An arginine stands on a loop just past the end of a helix in the target, the bacterial very short patch repair endonuclease. It marks one edge of a site where charged side chains surround a patch of alanines and phenylalanines. The binder is a 78-residue helical miniprotein that meets this site with its first and third helices. All structures and shifts in binding described here are computed, and none comes from experiment.

Target sequence: MADVHTKEQRSFNMSKVRSSNTKPEVKLRKALFAERFRYSLHNKKLPGKPDIVLRKYKTIIQVNGCFWHGHEGCRYFIIPKTRTEFWTHKITGTANRDKINNKKLTDLGWKVITVWECDLKTDKFEETLLEVFEQIKNES

Starting binder: MSKKERKKLEKEASSVIDRALELKAKLEKNPNDIEAIEEYEKAIEQLMEYQKKGVLDPADKVIVRILKRFLKKIKKSQ

Co-folded model of the target and the binder:
């Protein structure tokens, strides 16, 4: 299990925080780091290879793209009118894998927080961040 | 401002944010490091200028607010 408290692991996390990429996930990671949360990234040993792992809190954060993961009711989730059956099947498959992997993680004792990219791209970022902080600290 | 210039400033601001995050982590361990405090304060001043130019997105603005809050805290403890 990754431990982000070692000198090397802290340096590794800063490298990931310094990514030149402006993706919403990176912004979330920077905000978590700014509030003294420490984490590891892309843990390949856990079901679903989760994006962000906070071992101290037994918590996983998954950042989902709204189209690929089928964010219901989101303006960024519109199934294309061409090849609609193909896209519906592909997105449904992803959603089913998400459900299975989340179940495996919770069975292993992990708390799983799902964050949608749209909620990180807009003026909702602060609201989303506060909800994530609350969920991380919430004992379950 | 041109699209190219805006992208350049956005990348610069991102780099300054990253430096400020590093300094904050350093100062959390050693809050009396005067050189780091001065460097941190200058980084925040730069970020406020980028904000005035409109190159910080909503997430960056929240991160800058967190950075400013910490600066206020460590200056009070001096």
């Amino acid at each position: 299990m990754a431990d982000v408290h070692t000198k090397e692991q802290r340096s590794f996390n800063m490298s990931k925080v310094r990514s030149s990429n402006t993706k919403p996930e990176v912004k979330l990671r920077k905000a978590l780091f700014a509030e003294r949360f420490r984490y590891s990234l892309h843990n390949k040993k856990l079901p679903g290879k989760p994006d962000i792992v906070l071992r101290k809190y037994k918590t996983i954060i998954q950042v989902n793209g709204c189209f690929w993961h089928g964010h219901e009711g989101c303006r960024y989730f519109i199934i294309p009118k061409t090849r609609t059956e193909f896209w519906t099947h592909k997105i449904t498959g992803t959603a089913n894998r998400d459900k299975i992997n989340n179940k495996k993680l919770t069975d292993l004792g992990w708390k799983v927080i799902t964050v949608w990219e749209c909620d990180l791209k807009t003026d909702k970022f602060e609201e989303t961040l506060l909800e994530v902080f609350e969920q991380i600290k919430n004992e379950s | 401002m041109s699209k190219k210039e805006r992208k350049k400033l956005e990348k610069e601001a991102s780099s300054v944010i990253d430096r400020a995050l590093e300094l904050k982590a350093k100062l959390e361990k050693n809050p009396n490091d005067i050189e780091a405090i001065e460097e941190y304060e200058k980084a925040i001043e730069q970020l406020m200028e980028y904000q005035k130019k409109g190159v910080l997105d909503p997430a960056d603005k929240v991160i800058v607010r967190i950075l400013k809050r910490f600066l206020k805290k460590i200056k009070k403890s001096q």

Every change is made in the binder. Each variant is compared with the reference, the best design up to that point, which is at first the starting binder.

## Variant 1: position 8

The change p.Lys8Arg is predicted to be tolerated, with no clear gain, and is not kept. Neither lysine nor arginine at this position in helix 1 makes a lasting contact with the target, and the positive charge is conserved.

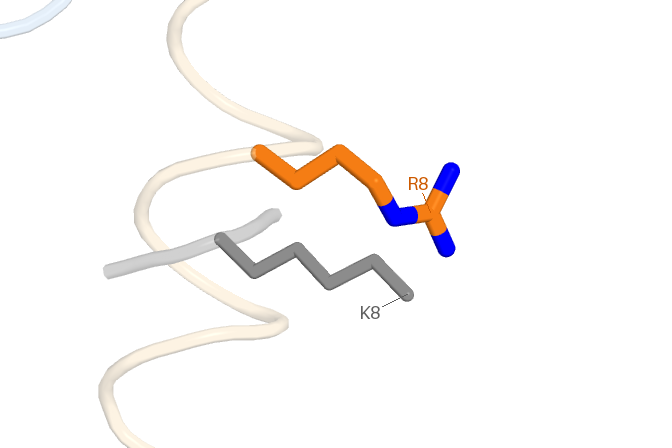
The binder change p.Lys8Arg, with the old side chain gray and the new one orange; target residues, blue in the close-ups, are here too distant to be drawn. Dashes in these pictures mark polar contacts in a single prediction; the text counts only contacts that most of the models share.

## Variant 2: positions 14, 21 and 58

With p.Ser14Tyr, p.Leu21Phe and p.Pro58Tyr, the binder is far less likely to bind, by the model. In the reference, binder Ser14 hydrogen-bonds to target Lys30, binder Leu21 rests against target Lys30, Phe33 and Ala34, and binder Pro58 meets target Thr122 and Asp123. The variant cannot be placed reliably. Three new aromatic rings may crowd a close-fitting surface, though none can be blamed individually.

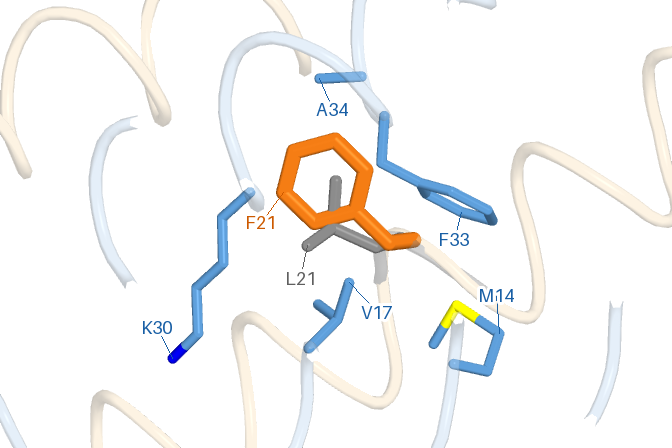
The change p.Leu21Phe, overlaid on the reference pose beside target Met14, Val17, Lys30, Phe33 and Ala34.

## Variant 3: positions 18, 28 and 66

The combination of p.Asp18Glu, p.Glu28Arg and p.Ile66Ser is predicted to be severely damaging. The reference pairs binder Asp18 with target Lys30 and binder Glu28 with target Arg36 and Arg38, while binder Ile66 covers target Ala34 and Glu35. No dependable arrangement emerges for the variant. Setting an arginine opposite two arginines plausibly causes repulsion, and serine offers little of isoleucine's nonpolar surface.

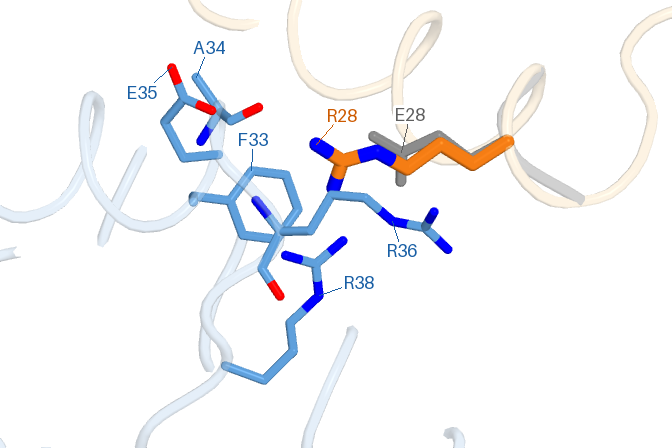
The change p.Glu28Arg, overlaid on the reference pose near target Phe33, Ala34, Glu35, Arg36 and Arg38.

## Variant 4: positions 28 and 59

Together, p.Glu28Asp and p.Ala59Tyr give stronger predicted binding, and this variant becomes the reference. The shorter acid keeps both salt bridges to target Arg36 and Arg38. Binder Ala59, in helix 3, touches only target Lys27 and Phe125, whereas the tyrosine also reaches target Pro24, Lys121 and Thr122 and hydrogen-bonds to the backbone of target Leu120.

Elsewhere, binder Leu21, Lys24 and Ile63 gain packing with target Met14, Ala34 and Lys27, respectively, and binder Pro58 leaves target Asp123. A ring that fills space and anchors its hydroxyl is the likelier source of the gain, although the two changes are not tested separately.

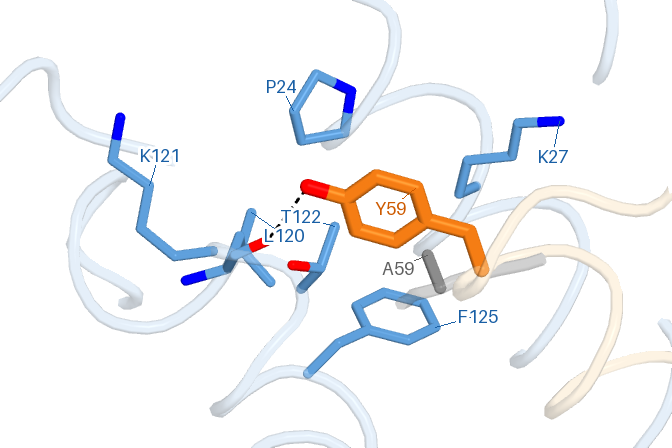
The change p.Ala59Tyr among target Pro24, Lys27, Leu120, Lys121, Thr122 and Phe125.

## Variant 5: positions 25 and 28

The variant carrying p.Ala25Gly and p.Asp28Ser is far inferior by the score. Without its methyl group, binder position 25 only grazes target Phe33, and the serine loses the aspartate's hold on target Arg36 and Arg38. Glycine may also loosen helix 1. A new salt bridge from binder Asp57 to target Lys23 evidently does not compensate.

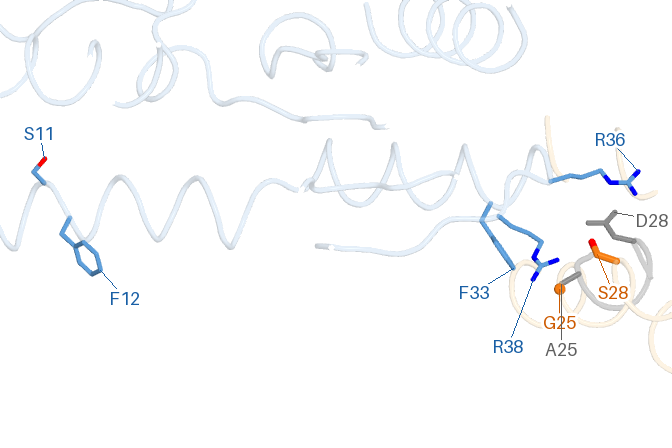
The changes p.Asp28Ser and p.Ala25Gly, with target Ser11, Phe12, Phe33, Arg36 and Arg38.

## Variant 6: position 38

The charge reversal p.Glu38Lys is predicted to be advantageous and is carried forward. The residue sits in helix 2 and has no persistent target contact in either form. Binder Ser14 gains a hydrogen bond to target Asn21, while binder Leu21 loses touch with target Met14. These small shifts do not explain the improvement.

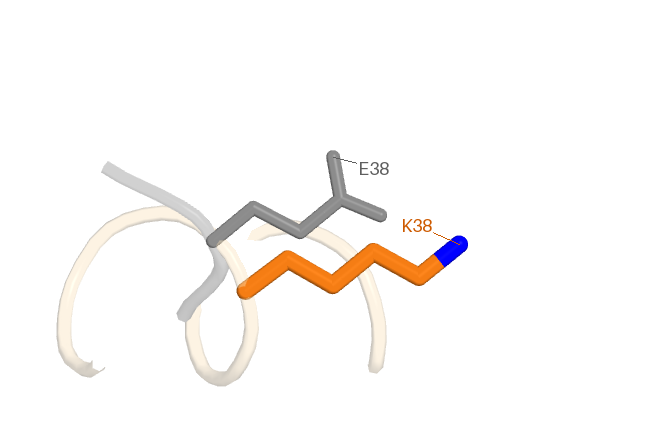
The change p.Glu38Lys, with no target residue near enough to be drawn.

## Variant 7: positions 57, 58 and 66

After p.Asp57Glu, p.Pro58Arg and p.Ile66Met, predicted binding is much weaker. The salt bridge from binder loop residue Asp57 to target Lys27 disappears, as does the contact of binder position 58 with target Thr122. The binder settles differently, with Met66 against target Trp68, Phe86 and Lys90 instead of Ala34 and Phe133. Aspartate and proline often stabilize the start of a helix, so their loss may unsettle helix 3.

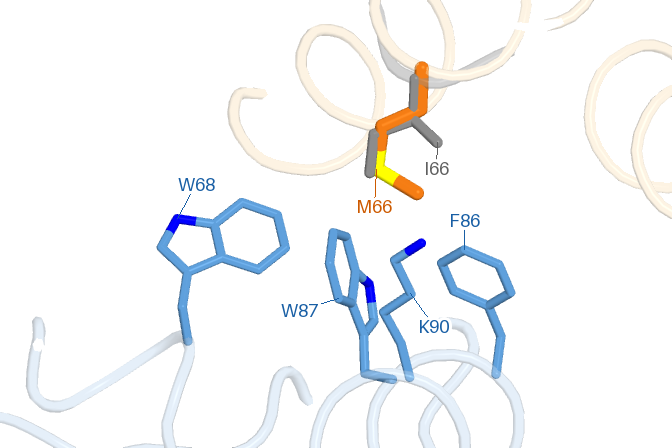
The change p.Ile66Met, with the reference binder overlaid on the new pose beside target Trp68, Phe86, Trp87 and Lys90.

## Variant 8: positions 28, 57 and 66

Introducing p.Asp28Ser, p.Asp57Gln and p.Ile66Ser makes the design much less likely to bind, by the model. Two acids that pair with target Arg38 and Lys27 become neutral residues with no stable partner. The binder again shifts, bringing its Ser66 against target Phe86. Removing two charged anchors and a hydrophobic contact probably leaves too little to specify the original placement.

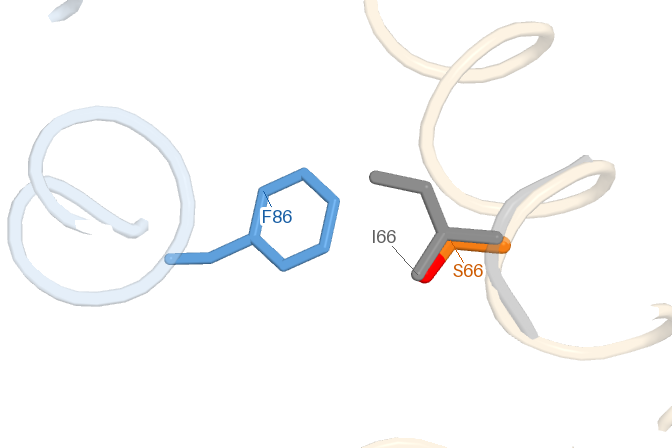
The change p.Ile66Ser, with the reference binder overlaid on the new pose beside target Phe86.

## Variant 9: positions 24, 25 and 67

The set p.Lys24Arg, p.Ala25Ser and p.Leu67Ile is about level with the reference by the score and is not adopted. Binder Arg24 preserves the hydrogen bond to the backbone of target Ala34 and leans on target Arg36, where like charges may offset the packing. Binder Ser25 only brushes target Phe33 and Arg38, and binder position 67 remains in marginal contact with target Ala34.

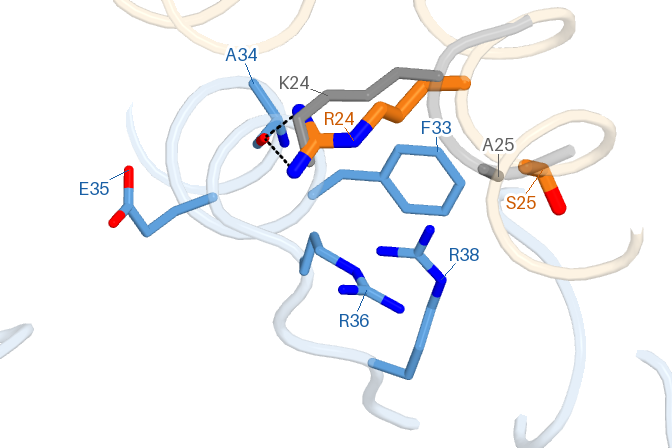
The changes p.Lys24Arg and p.Ala25Ser, with target Phe33, Ala34, Glu35, Arg36 and Arg38.

## Variant 10: positions 18, 21 and 25

Combining p.Asp18Leu, p.Leu21Ile and p.Ala25Phe is predicted to be highly damaging. The reference residues form a stripe along helix 1 facing target Lys30, Phe33 and Ala34, and the variant yields no trustworthy complex. Leucine cannot reproduce the salt bridge to target Lys30, isoleucine branches close to the backbone, and phenylalanine may be too large for the alanine's space. Any of these could contribute.

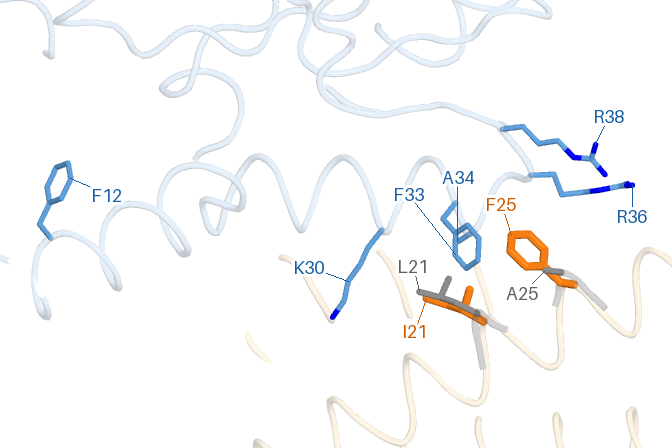
The changes p.Leu21Ile and p.Ala25Phe, with target Phe12, Lys30, Phe33, Ala34, Arg36 and Arg38.

## Variant 11: positions 59, 62 and 63

A binder bearing p.Tyr59Ile, p.Val62Lys and p.Ile63Gln is greatly inferior by the score. Beside the reference's Tyr59, binder Val62 lies against target Phe125 and Glu126, and binder Ile63 against target Lys27 and Ala31. The variant's placement is uncertain. Losing the ring and its hydroxyl while making two neighbours polar probably dismantles the nonpolar face of helix 3.

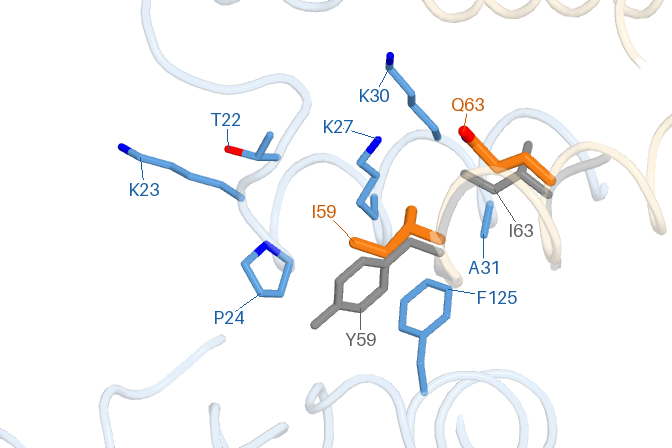
The changes p.Tyr59Ile and p.Ile63Gln, overlaid on the reference pose near target residues including Pro24, Lys27, Ala31 and Phe125.

## Variant 12: position 28

On its own, p.Asp28Pro leaves predicted binding far weaker. Proline still touches target Arg36, but the backbone hydrogen bond with that residue and the salt bridge to target Arg38 are gone. More distant contacts, with target Asn21 and Phe133, also lapse. Because proline lacks both a charge and an amide hydrogen, the cost may combine lost attraction with distortion of helix 1.

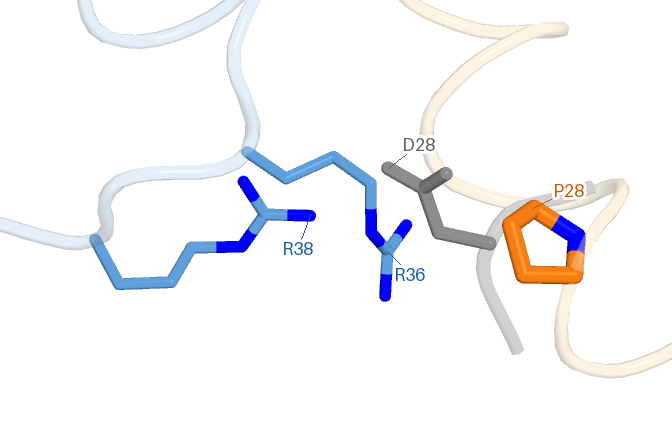
The change p.Asp28Pro beside target Arg36 and Arg38.

## Variant 13: positions 28 and 65

With p.Asp28Tyr and p.Arg65Tyr, the model rates the design far less likely to bind. The reference has salt bridges from binder Asp28 to target Arg38 and from binder Arg65 to target Glu126, whereas the variant finds no well-defined position. Tyrosine can form neither ion pair, which suggests that aromatic bulk is a poor substitute for charge at one or both sites.

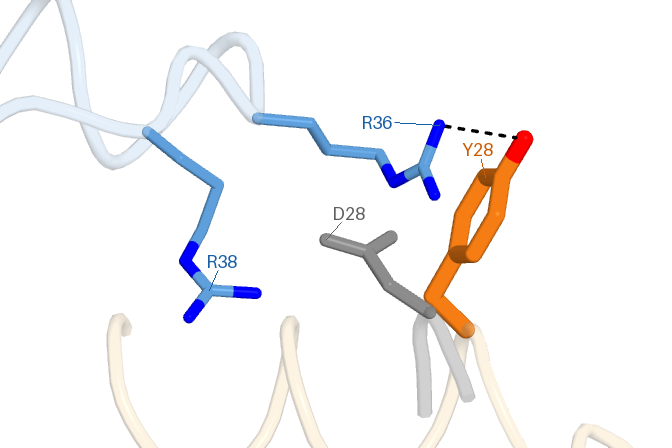
The change p.Asp28Tyr beside target Arg36 and Arg38.

## Variant 14: positions 14, 28 and 59

The changes p.Ser14Glu, p.Asp28Glu and p.Tyr59Pro are together predicted to be damaging. Binder Glu14 gives up the hydrogen bond to target Asn21, while binder Glu28 pairs with both target Arg36 and Arg38. Binder Pro59 retains only target Lys27 and Phe125, losing the tyrosine's wider packing and its bond to target Leu120. The preserved acid may help explain why the penalty is smaller than in variants that remove the negative charge at position 28.

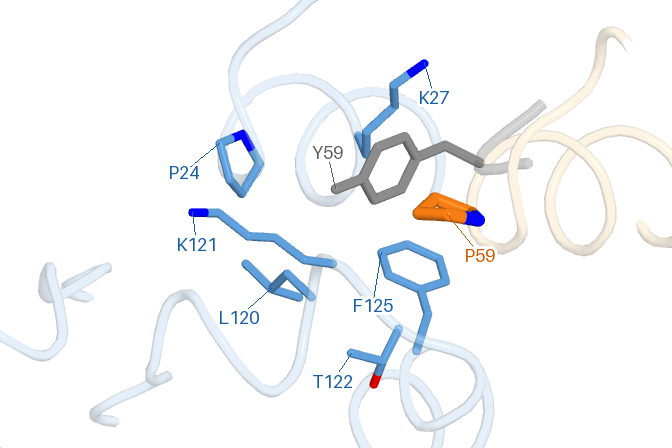
The change p.Tyr59Pro among target Pro24, Lys27, Leu120, Lys121, Thr122 and Phe125.

## Variant 15: position 73

Under p.Lys73Glu, predicted binding is essentially unchanged, and the reference stands. Neither side chain, late in helix 3, engages the target consistently in this setting, so the reversed charge has no steady partner.

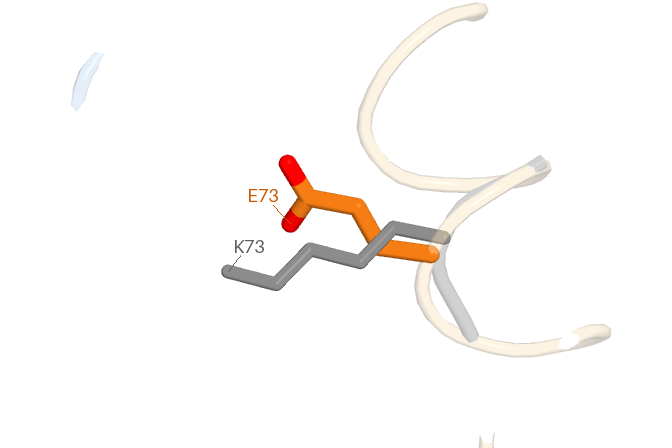
The change p.Lys73Glu, with no target residue close enough to appear.

## Variant 16: positions 24, 65 and 73

The variant joining p.Lys24Ser, p.Arg65Lys and p.Lys73Glu is superior by the score, and all three changes are kept. Binder Ser24 relinquishes the lysine's contacts with target Ala34. Binder Lys65 maintains the salt bridge to target Glu126 and also packs against it, and binder Glu73 now pairs with target Arg36. Along helix 3, binder Ile66, Leu67 and Phe70 gain contacts with target Ala31, Ala34 and Arg36, respectively, while binder Ser14 loses its bond to target Asn21.

Since p.Lys73Glu alone is neutral, the gain appears to need at least one of its companions. One possibility is that removing the positive charge at binder position 24 frees target Arg36 to engage helix 3.

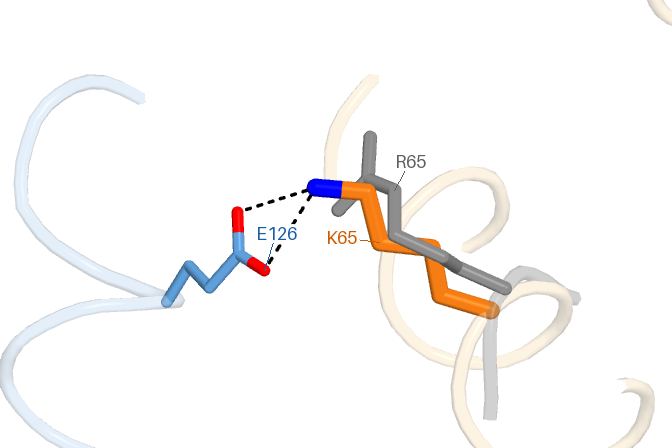
The change p.Arg65Lys beside target Glu126.

## The resulting design and the preferences of the site

Variant 16 is the best design overall and is far superior to the starting binder by the score, with a confidently modelled interface. It carries p.Lys24Ser, p.Glu28Asp, p.Glu38Lys, p.Ala59Tyr, p.Arg65Lys and p.Lys73Glu.

Final binder: MSKKERKKLEKEASSVIDRALELSAKLDKNPNDIEAIKEYEKAIEQLMEYQKKGVLDPYDKVIVKILKRFLKEIKKSQ

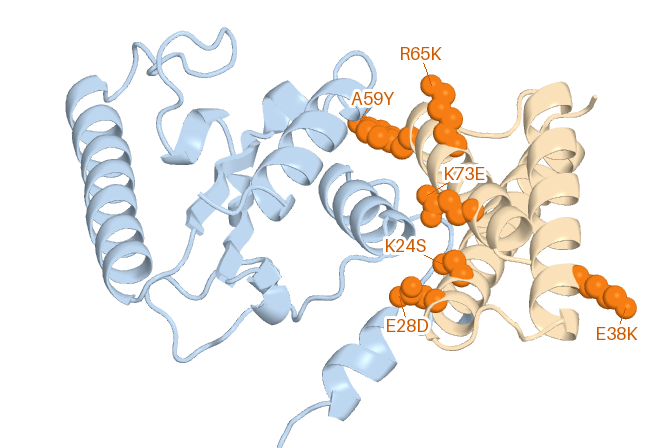
The whole final complex, with the target pale blue, the binder pale orange and the side chains that differ from the start shown as orange spheres.

The predictions favor a nonpolar centre bordered by complementary charges. On binder helix 1, they favor Leu21 and a small residue at position 25 against target Phe33, followed by an acid at position 28 facing target Arg36 and Arg38. On helix 3, they favor a tyrosine at position 59 that reaches the backbone of target Leu120, with aliphatic residues at 62, 63 and 66 covering target Phe125, Ala31 and Ala34. Around this centre, binder acids at 18, 57 and 60 meet target Lys30 and Lys27, and binder bases at 65 and 69 meet target Glu126 and Glu35. An acid at 73 reaches target Arg36 in the company of binder Ser24 and Lys65.

The predictions most consistently disfavor losing the acid at position 28. They also weigh against crowding the helix 1 contact face with aromatic rings, placing glycine or proline within it, making the helix 3 face polar, and replacing binder Asp57 or Pro58. Most of these cautions rest on changes made in groups, so they apply more firmly to each surface than to any single residue.